# Designing a minibinder for a phage tail assembly protein

The target is a phage tail assembly protein from Muribaculaceae.

Target sequence: MKQAKKNAPMLTISIGGKDLPCRVTMGAMVRFKRSAGYDISQLDSSNLEDLLVFIWCCVLSACNADGVEFDMDFETFADKLNADDVARFFQSMDSPGSDEKKTTPRST

Starting binder sequence: SIEEFRYMARNHRALVRRIEREGLPKSVNLTGLAKQSLGELVDVTEEFIEENPEHAEEGERILREFQRMYRRMRRLYRRFKRELAQ

Predicted complex (target, then binder):
Amino acid sequence: MKQAKKNAPMLTISIGGKDLPCRVTMGAMVRFKRSAGYDISQLDSSNLEDLLVFIWCCVLSACNADGVEFDMDFETFADKLNADDVARFFQSMDSPGSDEKKTTPRST
Amino acid sequence: SIEEFRYMARNHRALVRRIEREGLPKSVNLTGLAKQSLGELVDVTEEFIEENPEHAEEGERILREFQRMYRRMRRLYRRFKRELAQ
């Protein structure tokens, strides 16, 4: 018995006053390869530009899936994205539900 | 398509090996990213298998591989976060 199908952890990024969905998806990974010219397996966390490209791809993919208008090119996206937004992107990977793990049993 | 899942399995296998080789703490963000992408791949592979029973045997093998990599990255990520919190 596996858990019922559930949504990936959700993140919203505020760009130009709009709250946009951002999710790490298969579509984001495919978009990254097309945009960056190499597989995500080669992504170096010290390469800020390519990290921003990946975040942009996560927004593009999530917006496309949700039917949200988003037609910003990478350069414009990067100009509007600030360091706090990047930090929030990575923070979302700690605990999407915001719980410290004390209340979620390892169960089953 | 099944070919995209095969590609993603190879891709993430390479990523997981790189993370384990590079160590911490500079890999904590990349480990978190790998965990999230593998979690998504598990979900999408489960849906693919349900929708494409003719690929169920291979799909299940790929699913188990994503699940193993997910658990490795989740465990490593939790360890890294614990160590950084000290």

All structures and binding effects described here are computed, and none is measured by experiment.

## Trial 1: L to F at position 33, E to M at position 50

What happens when the binder's second helix takes L to F at position 33 and E to M at position 50? Predicted binding is weaker, so the starting design remains the incumbent, the best design so far. L33 nestles against the target's F54, F89 and M93, while E50 has no regular partner. The variant cannot be placed reliably on the target. A rigid ring may fit this hydrophobic patch poorly, but either substitution could be responsible.

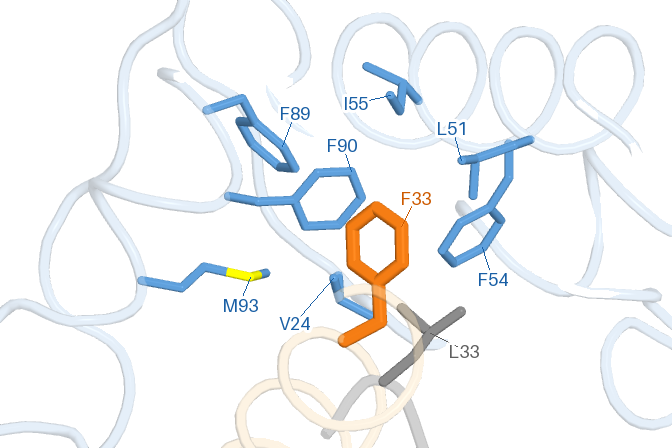
L to F at binder position 33 near target F54, F89 and M93, with the old side chain gray, the new one orange and target residues blue. Throughout, dashed lines are the polar contacts of just the one model drawn; the discussion ignores those that don't recur across predictions.

## Trial 2: E to R at position 47

How does E to R at position 47, also in the second helix, affect binding? Predicted binding is essentially unchanged, and the incumbent stays. E47 makes no lasting contact, and R47 only grazes the target's K5. The position seems peripheral enough to tolerate a charge reversal.

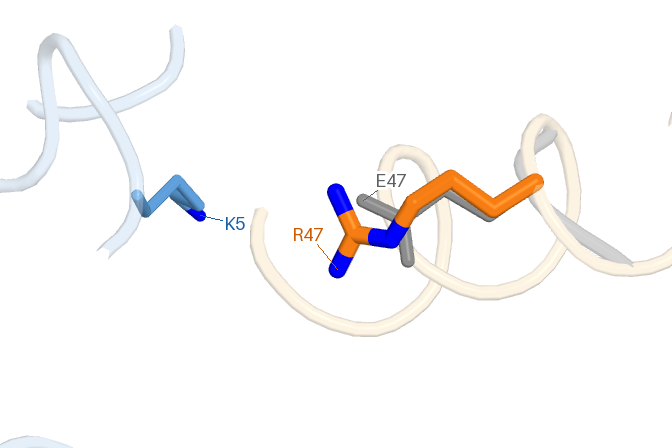
E to R at binder position 47, beside target K5.

## Trial 3: M to P at position 8, N to L at position 29

What follows from M to P at position 8 and N to L at position 29? The pair is predicted to weaken binding greatly and is dropped. In the incumbent, M8 of the first helix rests on the target's M26 and M29, and N29 of the second meets the target's F90. The variant has no dependable bound structure. Proline lacks a backbone NH and may disrupt the first helix, though its effect cannot be separated from the leucine's.

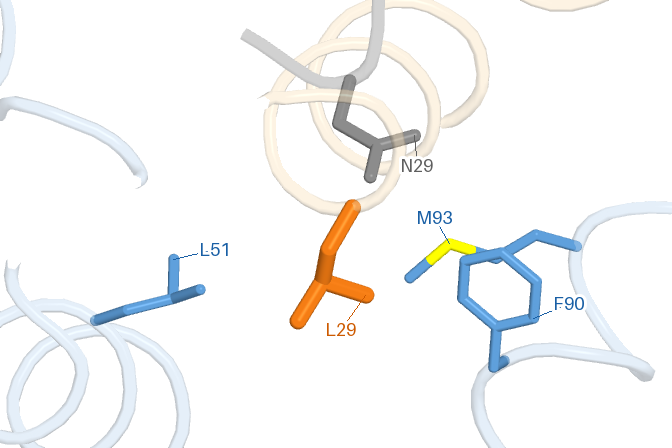
N to L at binder position 29, near target L51, F90 and M93.

## Trial 4: L to R at position 33

What does L to R at position 33 do? The variant is expected to be a much weaker binder, so L33 stays. Leucine's contacts with the target's F54, F89 and M93 give way to an uncertain binding arrangement. Burying a charge among these nonpolar side chains is probably costly. Together with trial 1, this suggests a site suited to a hydrophobic residue of moderate size.

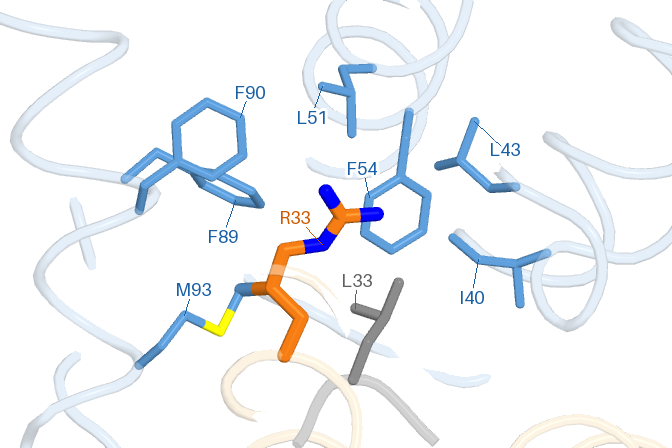
L to R at binder position 33, with target F54, F89, M93 and their neighbors.

## Trial 5: L to D at position 15

How does the first helix respond to L to D at position 15? Predicted binding stays about level, and the incumbent is kept. Both side chains touch the target's S41, a small polar loop residue that plausibly accepts either. Elsewhere, gains and losses may offset each other: the binder's H12 reaches target S41 and its L30 reaches D44 and S45, while its F5 leaves M26 and its hydrogen bonds to L43 and S45 disappear.

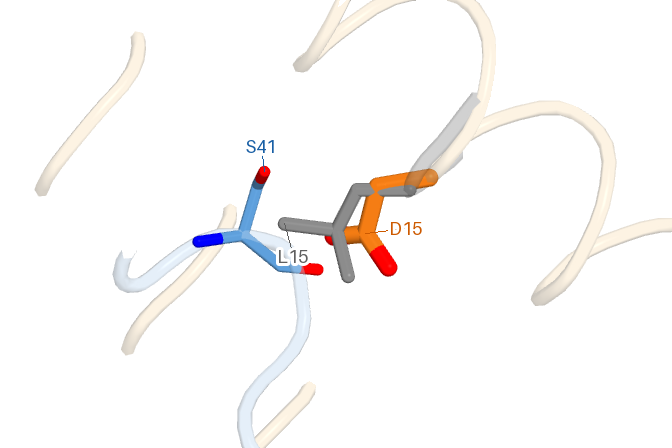
L to D at binder position 15, beside target S41.

## Trial 6: E to D at position 40, Y to I at position 77

What comes of E to D at position 40 and Y to I at position 77? Predicted binding is far weaker, and neither is kept. The incumbent's E40 lies against the target's T25. Its Y77, in the third helix, covers target M93 and D94 and hydrogen-bonds to D94. No convincing complex emerges for the variant. Aspartate has less reach and isoleucine lacks a hydroxyl, so either change could matter.

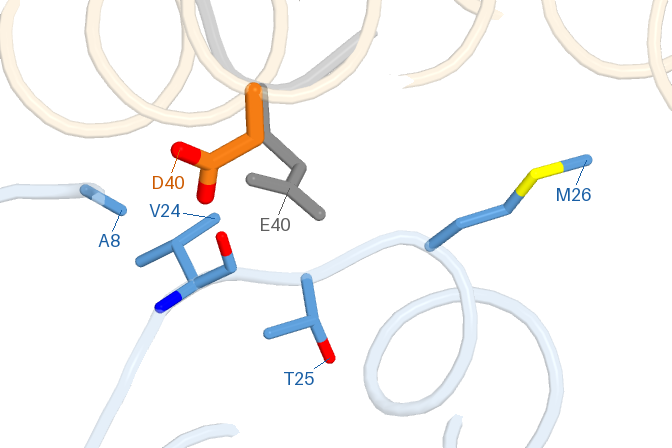
E to D at binder position 40 near target V24, T25 and M26, with the variant overlaid on the earlier pose.

## Trial 7: F to Y at position 5, D to N at position 43

What is the effect of F to Y at position 5 with D to N at position 43? The variant is expected to bind about as well as the incumbent, which stays. Y5 touches the target's M26 just as F5 does, and N43 meets the target's K102 where D43 has no stable partner. The binder's L30, V44 and Y70 also gain contacts, yet these bring no clear predicted benefit.

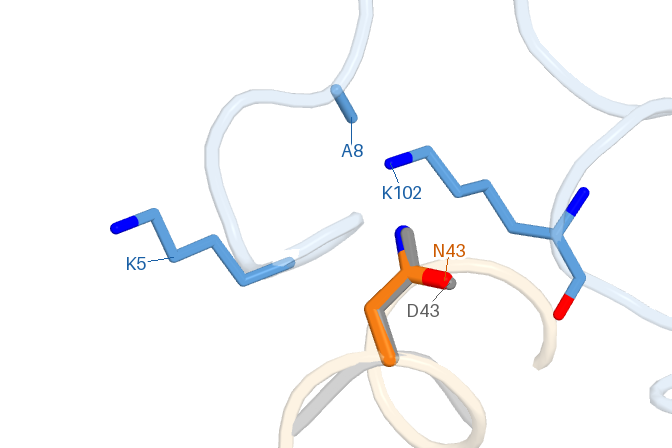
D to N at binder position 43, near target K5, A8 and K102.

## Trial 8: H to Y at position 12, Q to E at position 36

What happens with H to Y at position 12 and Q to E at position 36? The pair is predicted to strengthen binding, and this variant becomes the incumbent. In the first helix, H12 only brushes the target's M29 and I40, whereas Y12 settles against S41. In the second, E36 keeps glutamine's contacts with target V24 and M93.

The binder's E22 also gains a hydrogen bond to target S45, and its L30 and L33 reach S45 and I40, while its F5, Y7 and N11 each lose an interaction. The larger ring may seat the binder better against the target's loop, but neither substitution is tested alone.

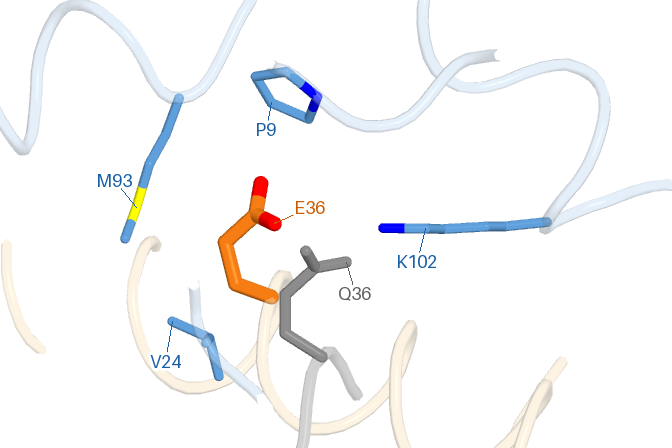
Q to E at binder position 36, near target V24 and M93.

## Trial 9: Y to N at position 12, R to L at position 78

How does the design fare with Y to N at position 12 and R to L at position 78? It is expected to be a far weaker binder, and the incumbent holds. Y12 leans on the target's S41, while R78 in the third helix has no consistent partner at this stage. The variant's position on the target is unresolved. Losing the ring's broad surface is a plausible cause, although the change at 78 may contribute.

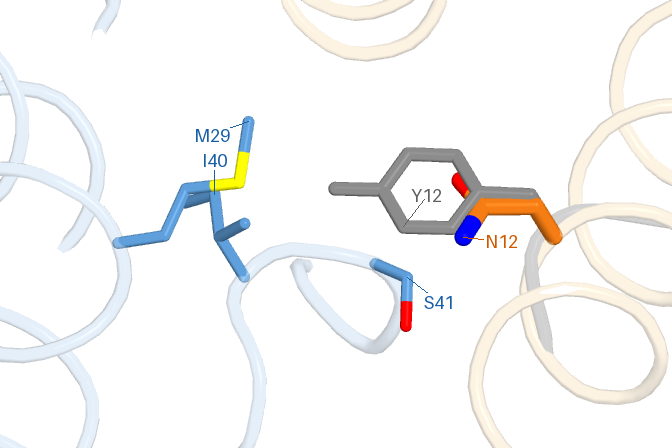
Y to N at binder position 12 near target M29, I40 and S41, with the variant overlaid on the earlier pose.

## Trial 10: E to D at positions 22 and 40

What results from E to D at both position 22 and position 40? Shortening these side chains is predicted to weaken binding, so both glutamates stay. E22 hydrogen-bonds to the target's S45, despite lying near the like-charged D44, and D22 engages neither. E40 fits against target T25, M26 and M29 and hydrogen-bonds to the M26 backbone, while D40 merely skims V24. Lost reach at either position could explain the result, which renewed contacts from the binder's L33 and Y77 do not offset.

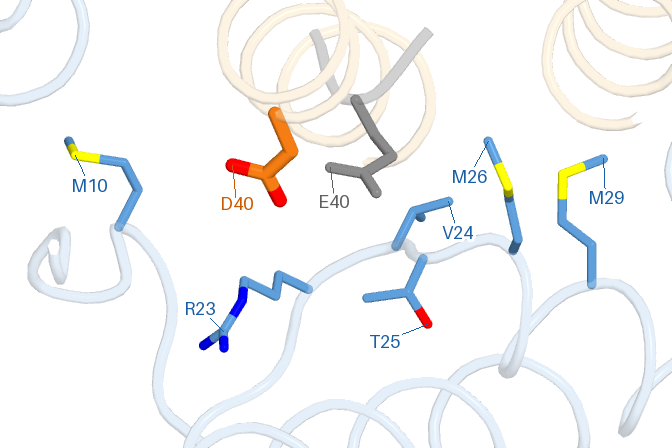
E to D at binder position 40, near target V24, T25, M26 and M29.

## Trial 11: S to L at position 37

What does S to L at position 37, in the second helix, bring? Predicted binding is stronger, and the variant takes over as incumbent. Serine scarcely reaches the target's V24 and M29, but leucine presses against both and extends to I40 and F54. The binder's L33 and L41 also gain contact with target M93 and M29, respectively. Leucine probably fills a hydrophobic space that serine leaves open, and it favors a helical backbone as well.

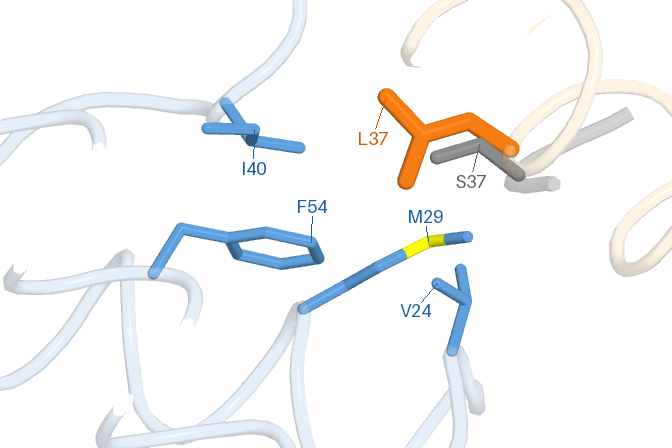
S to L at binder position 37, among target V24, M29, I40 and F54.

## Trial 12: K to L at position 35

What about K to L at position 35, in the same helix? This is predicted to weaken binding sharply, and K35 is retained. Lysine donates a hydrogen bond to the backbone of the target's M93. Leucine's side chain cannot do so, and the variant has no trustworthy placement. That polar link appears to help anchor the binder.

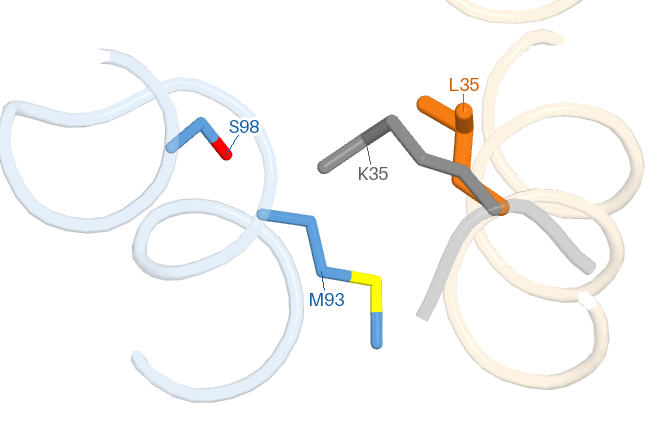
K to L at binder position 35 near target M93 and S98, with the variant overlaid on the earlier pose.

## Trial 13: E to N at position 40

How does E to N at position 40 turn out? The variant is expected to be a much weaker binder and is set aside. E40 touches the target's T25 and M29 and hydrogen-bonds to the M26 backbone. N40 touches M26 but bonds to the V24 backbone instead, and the binder's Y7 loses its hydrogen bond to target D39. Both aspartate variants keep the charge and still have weaker predicted binding, so glutamate's length is the likely common requirement.

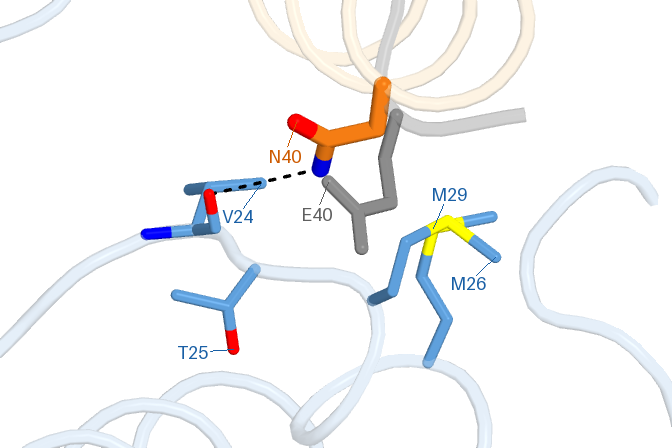
E to N at binder position 40, near target V24, T25, M26 and M29.

## Trial 14: R to Q at position 18, N to L at position 29

What follows from R to Q at position 18 with N to L at position 29? Predicted binding is much weaker, leaving the incumbent in place. R18 reaches from the first helix to hydrogen-bond with the backbone of target S41 and L43, and N29 sits against target F90. The modelled complex is too uncertain to show new contacts. Glutamine may be too short to bridge the loop, but leucine at 29 also features in trial 3 and could be to blame.

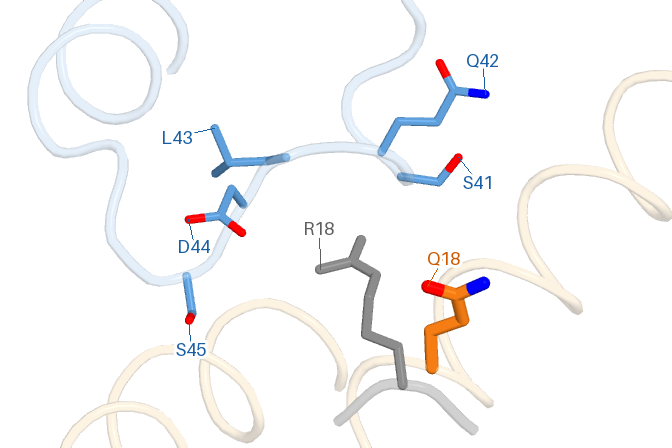
R to Q at binder position 18 beside the target loop from S41 to S45, with the variant overlaid on the earlier pose.

## Trial 15: L to F at position 30

What is the effect of L to F at position 30, in the second helix? Predicted binding hardly changes, so the incumbent keeps L30. Both side chains lie against the target's L43 and S45. Among small shifts elsewhere, the binder's E40 gains contact with target M26 and its L33 loses I40. This loop seems to have room for a ring without rewarding it.

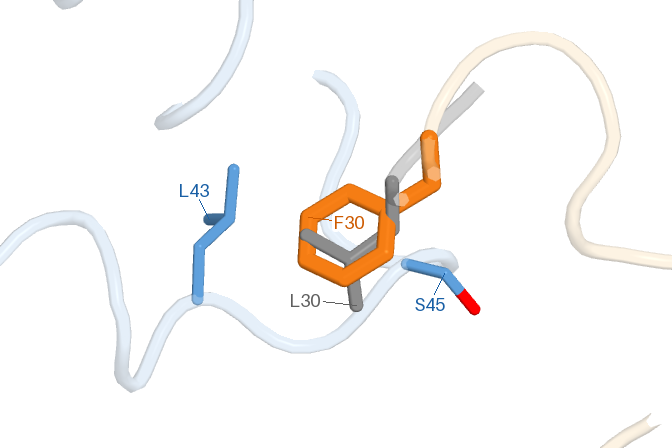
L to F at binder position 30, beside target L43 and S45.

## Trial 16: M to Y at position 8, G to A at position 39

What comes of M to Y at position 8 and G to A at position 39? The variant is expected to be a stronger binder and becomes the incumbent. M8 now touches only the target's M26, whereas Y8 spans M26 and M29, and the binder's Y12 also reaches M29. The binder's Y7 and N11 lose their hydrogen bonds to target D39. Neither glycine nor alanine at binder position 39 makes a lasting contact.

Aromatic rings often pair well with methionine, and alanine may steady the second helix, so either substitution could account for the gain.

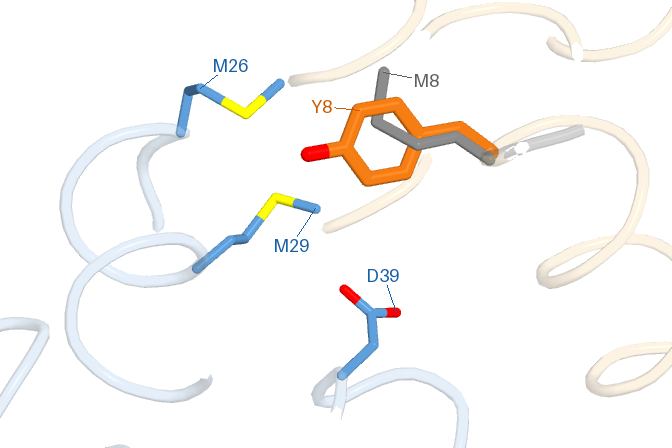
M to Y at binder position 8, near target M26, M29 and D39.

## The resulting design

The best design overall comes from trial 16 and carries Y8, Y12, E36, L37 and A39. Its interface is modelled with confidence, and its predicted binding is far stronger than that of the starting design.

Final binder sequence: SIEEFRYYARNYRALVRRIEREGLPKSVNLTGLAKELLAELVDVTEEFIEENPEHAEEGERILREFQRMYRRMRRLYRRFKRELAQ

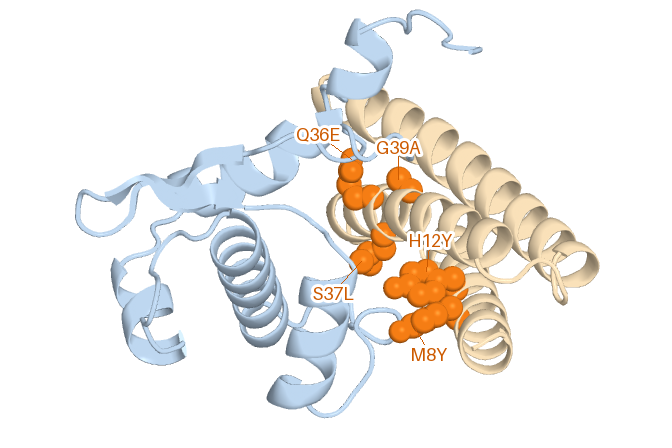
The final complex, with the target pale blue, the binder pale orange and side chains that differ from the start shown as orange spheres.

## What this target wants from a binder

The predictions favor a hydrophobic center, with leucines at binder positions 33 and 37 covering the target's V24, M29, I40, F54 and M93. Beside it, they favor tyrosines at 8 and 12 against target M26, M29 and S41, though each arrives with a second substitution.

Long polar side chains that reach the target's backbone are also favored. Single substitutions support the binder's E40, which bonds to M26, and K35, which bonds to M93. The evidence is less direct for its R18 at the target's S41 and L43, its N29 at F90 and its Y77 at D94. The final model also shows salt bridges from binder E50, R78 and K81 to target K2, D99 and D94, respectively, none tested in isolation.

The predictions argue against arginine at binder position 33, leucine at 35 and a shortened side chain at 40. Paired trials also cast doubt on phenylalanine at 33, proline at 8, asparagine at 12 and leucine at 29. Positions 5, 15, 30, 43 and 47 tolerate the substitutions tried, with no clear predicted gain.